Mutating a minibinder against a PH domain

The target is a PH domain-containing protein from Euteleostomi.

Target sequence: MQDCRVFSHNQLSGNLLRKFKNSNGWQKLWVVFTNFSLFFYKSHQDDYPLASLPLLGYSVTIPSDSENIHKDYVFKLHFKSHVYYFRSESEYSFERWMEVIRSATTSASRNQVPSRKETSPY

Starting minibinder: DEDEDEDDEEINKKIAARLKKLLAKKGAKYAAPGPPLSGDLSELLALFNEYFINEGMNSLDILDEIYNEIKSQ

A model of the two together, with the target as the first chain:
């Protein structure tokens, strides 16, 4: 019961590092994935997010070597001209984030209207 | 071309201070002053978005612009 987050692909929270665009700096953020969106906090103790990102229309990929990101466990969120880089601190965390974000970007962008499949989570 | 991990508290304080200055300048330009500005980054970003909302800018983008201004100084 306490591990509902571990079994639910619709909710995840943890620290990620976000790359500042056009620089080599990374910012550690507490990130919450819920309701097909990411919410970013300075720390897990903050009540107010400093940013949010609805994932509708985004794709998630792993950056290529030509993007010159010399860190492990990096993923990229891309929509039109908006590109955001994030990295996890472990392979386990990376795989969990990739799993929920891929599911969300595929489901949210394809089907906003509830289908018959959505009504049987119980 | 070396990646850096920022000191989160220090960089967040610098970003907040810069946002506070920008908001004070804009507040004086557009209307009567609002309540005293918080030093909290989340609240400053929320207020900045209220004044400068456009469809192409997320708070992450604001963070990037401010960060790059700080680093270019």
């Amino acid at each position: 019961m306490q591990d509902c987050r571990v079994f639910s692909h619709n909710q995840l929270s943890g620290n990620l590092l976000r790359k500042f665009k056009n620089s080599n700096g990374w910012q550690k953020l507490w990130v919450v994935f819920t309701n097909f969106s990411l919410f970013f906090y300075k720390s897990h103790q903050d009540d107010y997010p400093l940013a949010s990102l609805p994932l509708l229309g985004y794709s998630v990929t792993i950056p290529s070597d030509s993007e010159n990101i010399h860190k492990d466990y990096v993923f990229k969120l891309h929509f039109k001209s908006h590109v955001y880089y994030f990295r996890s601190e472990s392979e386990y965390s990376f795989e969990r984030w990739m799993e929920v974000i891929r599911s969300a970007t595929t489901s949210a962008s394809r089907n906003q209207v509830p289908s018959r499949k959505e009504t049987s989570p119980y | 071309d070396e990646d850096e991990d920022e000191d989160d508290e220090e960089i967040n304080k610098k970003i907040a201070a810069r946002l506070k200055k920008l908001l004070a300048k804009k507040g004086a330009k557009y209307a009567a002053p609002g309540p005293p500005l918080s030093g909290d980054l989340s609240e400053l970003l929320a207020l900045f978005n209220e004044y400068f909302i456009n469809e192409g800018m997320n708070s992450l983008d604001i963070l990037d612009e401010i960060y790059n201004e700080i680093k270019s100084q």

All structures and binding effects here are computed predictions, not experimental findings.

The first design changed the starting binder with Asp8Tyr and Asp64Glu. Asp8, in helix 1, hydrogen-bonded to the backbone of target Lys28. Asp64, in helix 3, formed a salt bridge with target Arg18, lay against Phe20 and Lys21, and hydrogen-bonded to the Lys21 backbone. The pair was a large predicted downgrade to binding, so the start remained the working design. No reliable pose emerged. Glutamate kept the charge, but its extra length may have spoiled the fit, as could tyrosine's bulk.

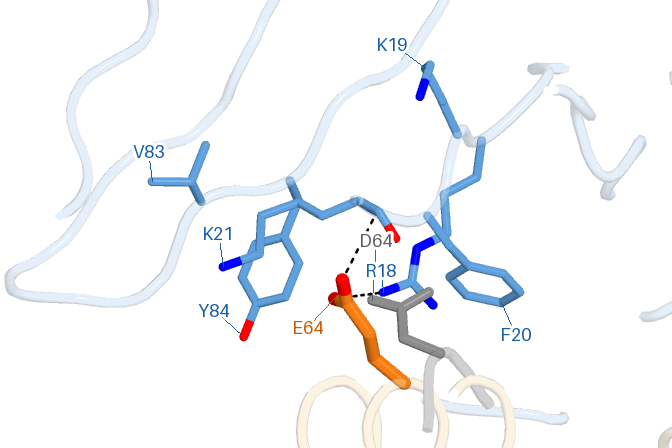
Asp64Glu near target Arg18, Phe20 and Lys21, with the old side chain gray, the new one orange and target residues blue. Dashes in these pictures mark polar contacts in a single prediction; some don't hold up in repeat predictions, and the text doesn't count them.

Next came Glu6Ser and Leu60Val. Glu6, in the opening loop, paired backbone to backbone with target Trp26, while Leu60 nestled among target Arg18, Phe40, Ala51 and Tyr84. The modelled interface became weaker, and both mutations were dropped. The binder shifted, Ser6 held no steady contact, and Val60 kept only Arg18 and Tyr84. Valine was probably too short to fill that patch.

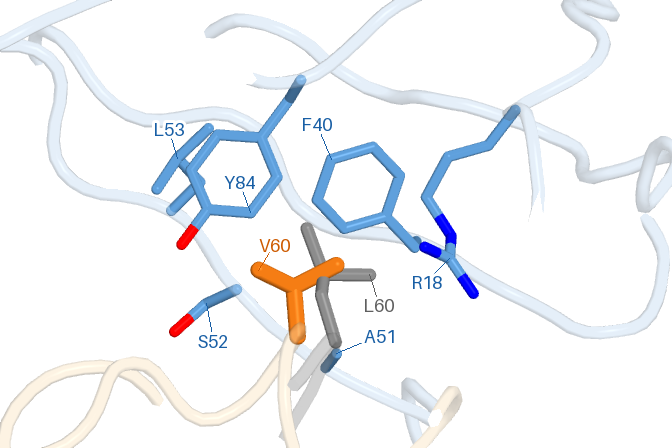
Leu60Val with target Arg18, Phe40, Ala51 and Tyr84.

Asp3Asn and Asp5Thr altered the same loop, where Asp3 rested on target Trp26 and Asp5 formed a salt bridge with target Arg87. The predicted complex appeared about as stable as the working design, which stayed in place. Asn3 lost its contact and Thr5 only grazed the target, suggesting that neither charge contributed much.

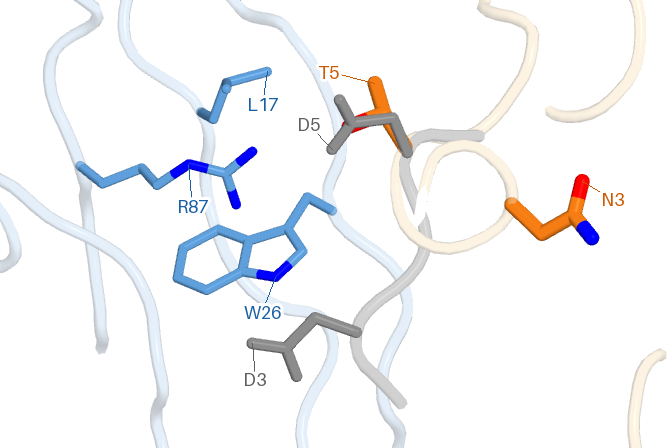
Asp3Asn and Asp5Thr near target Leu17, Trp26 and Arg87, with the old binder laid onto the new pose.

Asn12Thr replaced helix 1's hydrogen-bond partner for target Gln27, and Asp64Val replaced the aspartate facing target Arg18 and Lys21. This was a large downgrade to predicted binding and was discarded. The binder could not be placed with confidence. Valine offers neither a salt bridge nor a side-chain hydrogen bond, a plausible cause, though Thr12 may have contributed.

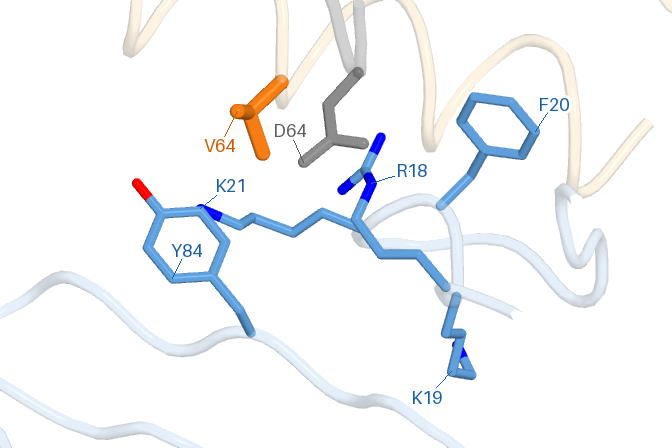
Asp64Val near target Arg18, Phe20 and Lys21, with the variant laid onto the earlier pose.

Glu6Tyr revisited the residue paired with target Trp26, alongside Tyr67Leu, where the helix 3 ring covered target Phe20, Ser23 and Gly25. The computed interface weakened, and neither was kept. In a shifted pose, Tyr6 reached target Gln27 and Lys42 instead of Trp26, while Leu67 retained only Phe20. A broad ring may cover this target loop better than leucine.

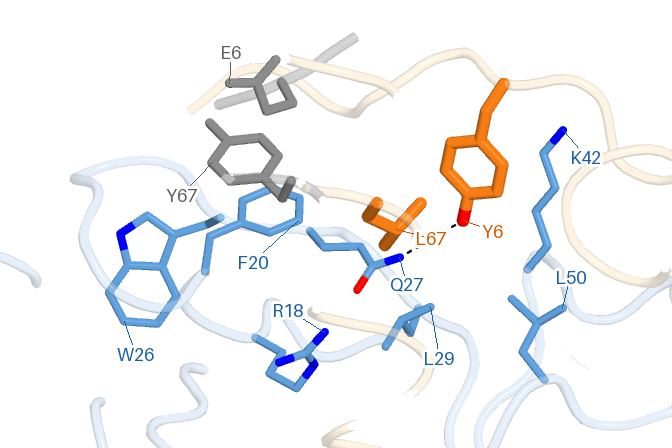
Tyr67Leu and Glu6Tyr with target Phe20, Trp26, Gln27 and Lys42.

The next design combined Ser59Phe and Asn68Gln in helix 3. Ser59 sat against target Ala51, and Asn68 hydrogen-bonded to the backbone of target Lys21. The predicted complex appeared far less stable, and the design was set aside. Its pose was uncertain, but phenylalanine might have crowded serine's spot, or glutamine overshot the backbone.

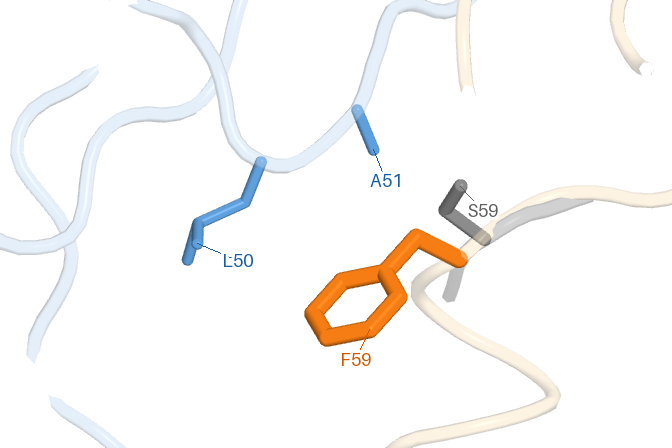
Ser59Phe beside target Leu50 and Ala51.

Asp3Asn returned with Glu6Pro, both at loop residues touching target Trp26. The pair was a predicted downgrade and was not retained. Neither new residue kept a steady contact. Since Asn3 had been tolerated earlier, suspicion fell on proline, which has no backbone NH to donate. Serine and tyrosine had also lost the pairing, however, so that could be only part of the explanation.

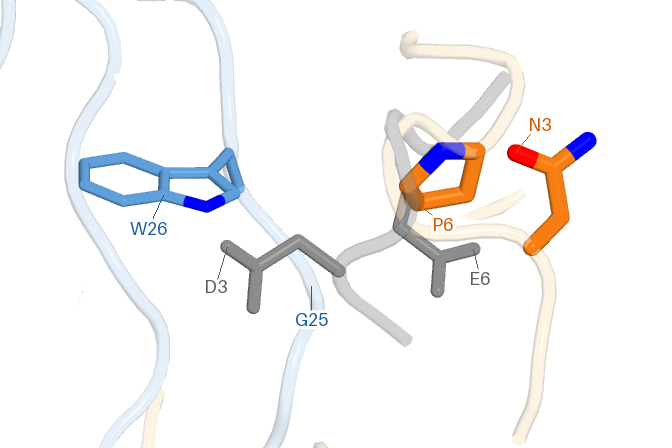
Asp3Asn and Glu6Pro near target Gly25 and Trp26, with the old binder laid onto the new pose.

Glu2Arg changed a loop residue that brushed target Asn24, and Asp64Asn changed the partner of target Arg18. The modelled interface became much weaker, with no dependable pose, and both were rejected. Asparagine keeps aspartate's size without its charge. Together with the glutamate and valine designs, this suggested that position 64 needed both short reach and negative charge, although it was never mutated alone.

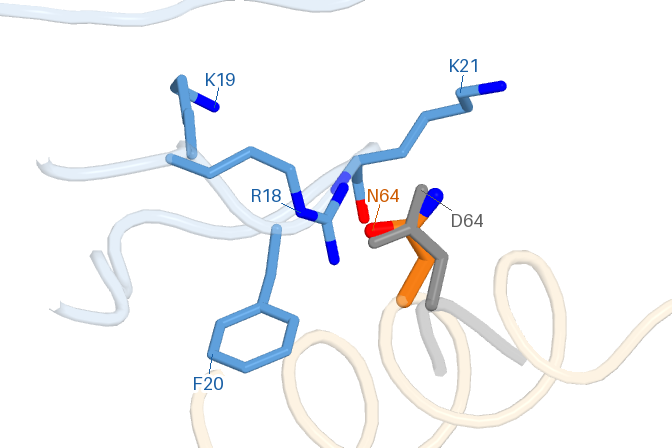
Asp64Asn near target Arg18, Phe20 and Lys21, with the variant laid onto the earlier pose.

Asn12Gln lengthened the side chain bonded to target Gln27. With it came Asp61Lys, where the helix 3 aspartate formed a salt bridge with target Lys21 and a hydrogen bond with Tyr84. The computed complex appeared far less stable, so the working design stood. No convincing placement was found. Lys61 would have set a positive charge beside the target's lysine, making repulsion a likely contributor.

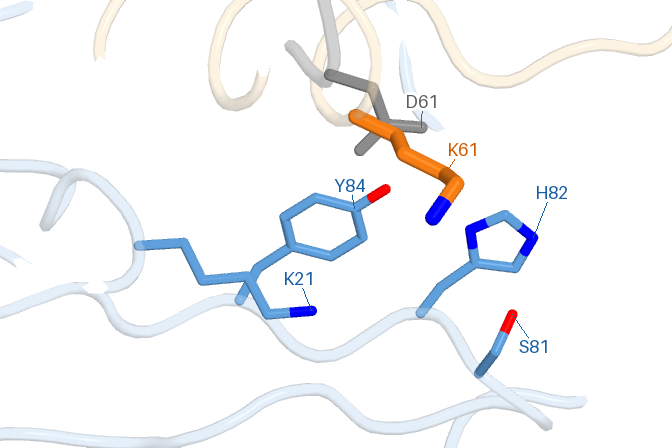
Asp61Lys with target Lys21, His82 and Tyr84.

Asp3His and Ser59Val changed residues lying against target Trp26 and Ala51, respectively. They amounted to a predicted downgrade and were left behind. His3 made no lasting contact. Val59 added target Leu50, but helix 1 lost its contacts with target Gln27 and Phe20. As with phenylalanine, extra bulk at 59 may have disturbed how the binder sat.

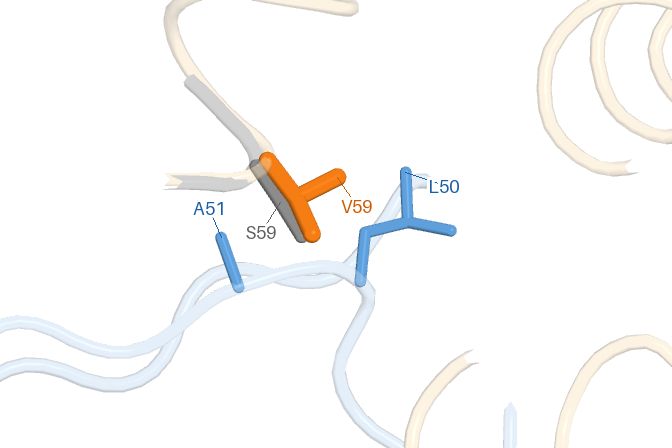
Ser59Val beside target Leu50 and Ala51.

Asn58Pro came with Leu63Trp. Asn58, just before helix 3, hydrogen-bonded to the backbone of target Ser52, while Leu63 only skimmed target Arg18, Phe20, Gln27 and Leu50. The predicted interface became much weaker, and the pair was abandoned. The binding geometry was unresolved. Proline could not have donated that hydrogen bond, and tryptophan may have been too large for the gap.

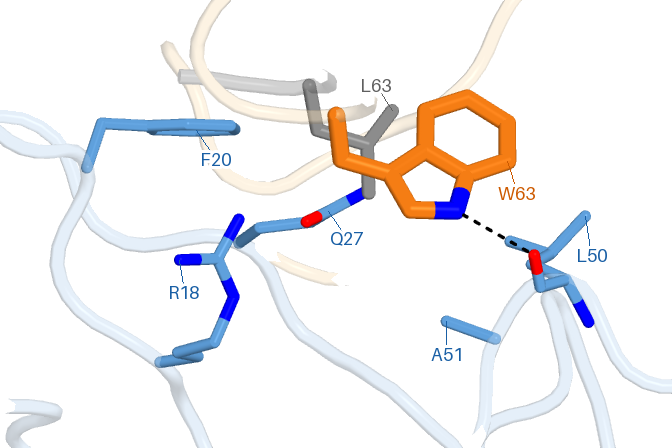
Leu63Trp among target Arg18, Phe20, Gln27 and Leu50.

Asp8Asn and Leu63Met followed, changing the aspartate on target Lys28 and the same loosely fitting leucine. The modelled complex appeared more stable, and this became the working design. Asn8 preserved the Lys28 contacts, so these evidently needed no charge. Met63 settled against target Leu50, and binder Leu60 gained a backbone hydrogen bond with target Arg18. Flexible methionine may have filled the gap better, though the credit could belong to either mutation.

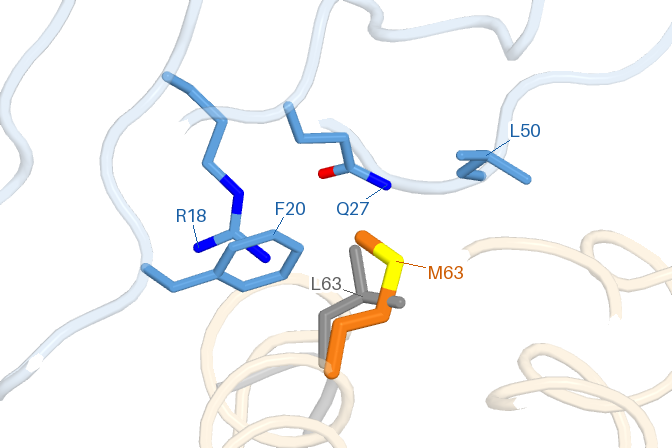
Leu63Met among target Arg18, Phe20, Gln27 and Leu50.

Tyr51Glu, in helix 2, and Ile53Gly, in the following loop, changed residues with no steady target contact. They were a predicted upgrade, and both joined the working design. The new residues also stayed clear of the target, so contacts did not explain the gain.

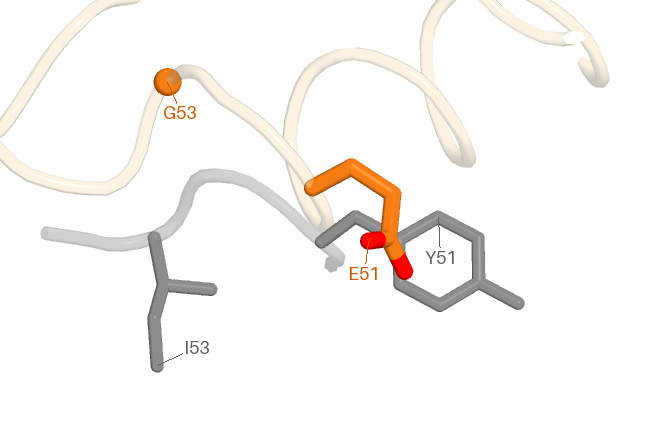
Tyr51Glu and Ile53Gly, with no target residue close enough to draw.

Leu41Val and Ser42Ala shrank helix 2 residues that both leaned on target Leu50. The computed interface became much weaker, and neither was carried forward. The binder moved, leaving Val41 grazing target Phe39 and Ala42 without a steady partner, while the opening loop lost contacts with target Trp26 and Arg87. Covering Leu50 probably helped hold the whole binder in position.

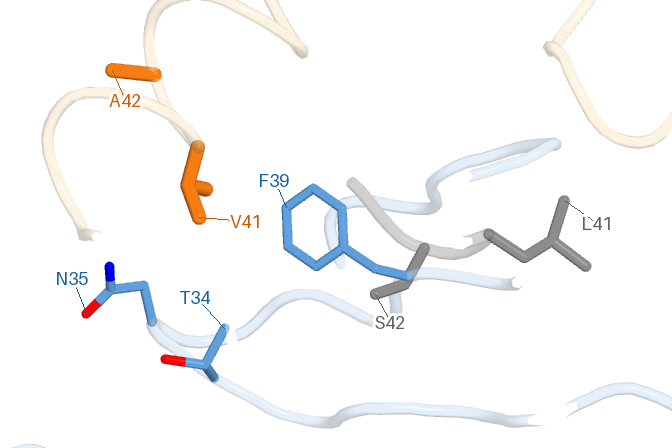
Leu41Val and Ser42Ala near target Thr34, Asn35 and Phe39, with the old binder laid onto the new pose.

Glu4Tyr was paired with Asn49Lys. Glu4 made backbone hydrogen bonds with target Asn24 and Trp26, while Asn49, in helix 2, had no steady target partner. The predicted complex appeared more stable, and both entered the working design. Tyr4 kept the backbone bonds and also lay against target Asn24 and Gly25. That added packing was a plausible reason, although Lys49, still out of contact, could have helped indirectly.

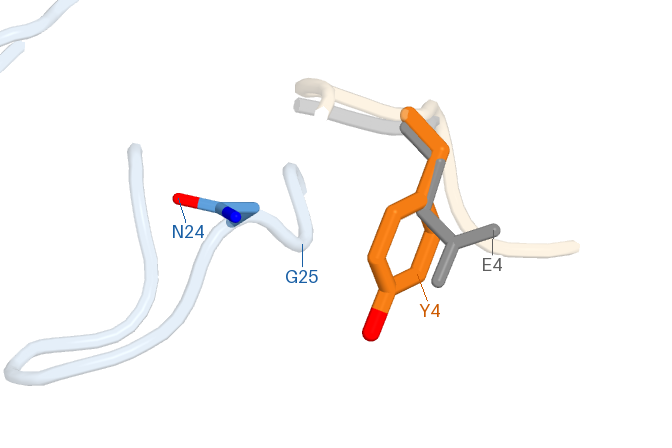
Glu4Tyr beside target Asn24 and Gly25.

Tyr4Phe removed the hydroxyl from that ring, and Asn58Gln lengthened the residue bonded to the backbone of target Ser52. This was a large predicted downgrade, and both were discarded. The pose shifted, Phe4 lost hold of the target, and Gln58 traded its hydrogen bond for packing on target Leu53, His82 and Tyr84. Glu4 had managed without a hydroxyl, and the Pro58 design had also fared poorly, so losing Asn58 seemed the likelier cause.

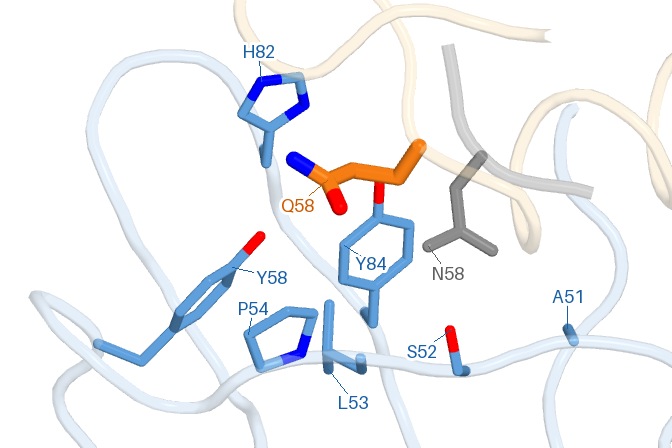
Asn58Gln with target Ser52, Leu53, His82 and Tyr84.

The best design carried Glu4Tyr, Asp8Asn, Asn49Lys, Tyr51Glu, Ile53Gly and Leu63Met. It was predicted to bind far better than the start, with a confidently modelled interface.

Final sequence: DEDYDEDNEEINKKIAARLKKLLAKKGAKYAAPGPPLSGDLSELLALFKEEFGNEGMNSLDIMDEIYNEIKSQ

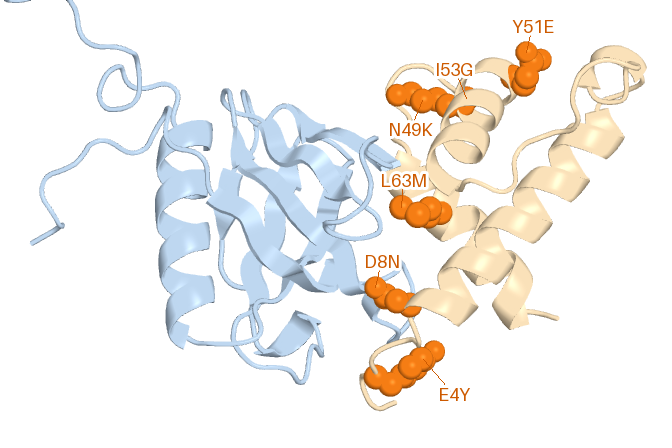
The final complex, with the target pale blue, the binder pale orange and side chains that differ from the start as orange spheres.

Mutations always came in pairs, so individual preferences remain inferences. The predictions favored helix 3 as the anchor, with aspartates at 61 and 64 facing target Lys21 and Arg18, leucine at 60 reaching target Phe40 and Tyr84, and tyrosine at 67 over target Phe20. They favored covering target Leu50 with binder Leu41, Ser42 and Met63, and keeping short polar residues at 58, 59 and 68. In the opening loop, they favored Tyr4 and Glu6 pairing with the backbone around target Trp26, while the charges at 3, 5 and 8 looked dispensable. The changes to avoid were neutralizing or lengthening Asp64, reversing the charge at 61, adding bulk at 59 or a large ring at 63, shortening the leucines at 41 and 60, and replacing Glu6 or Asn58.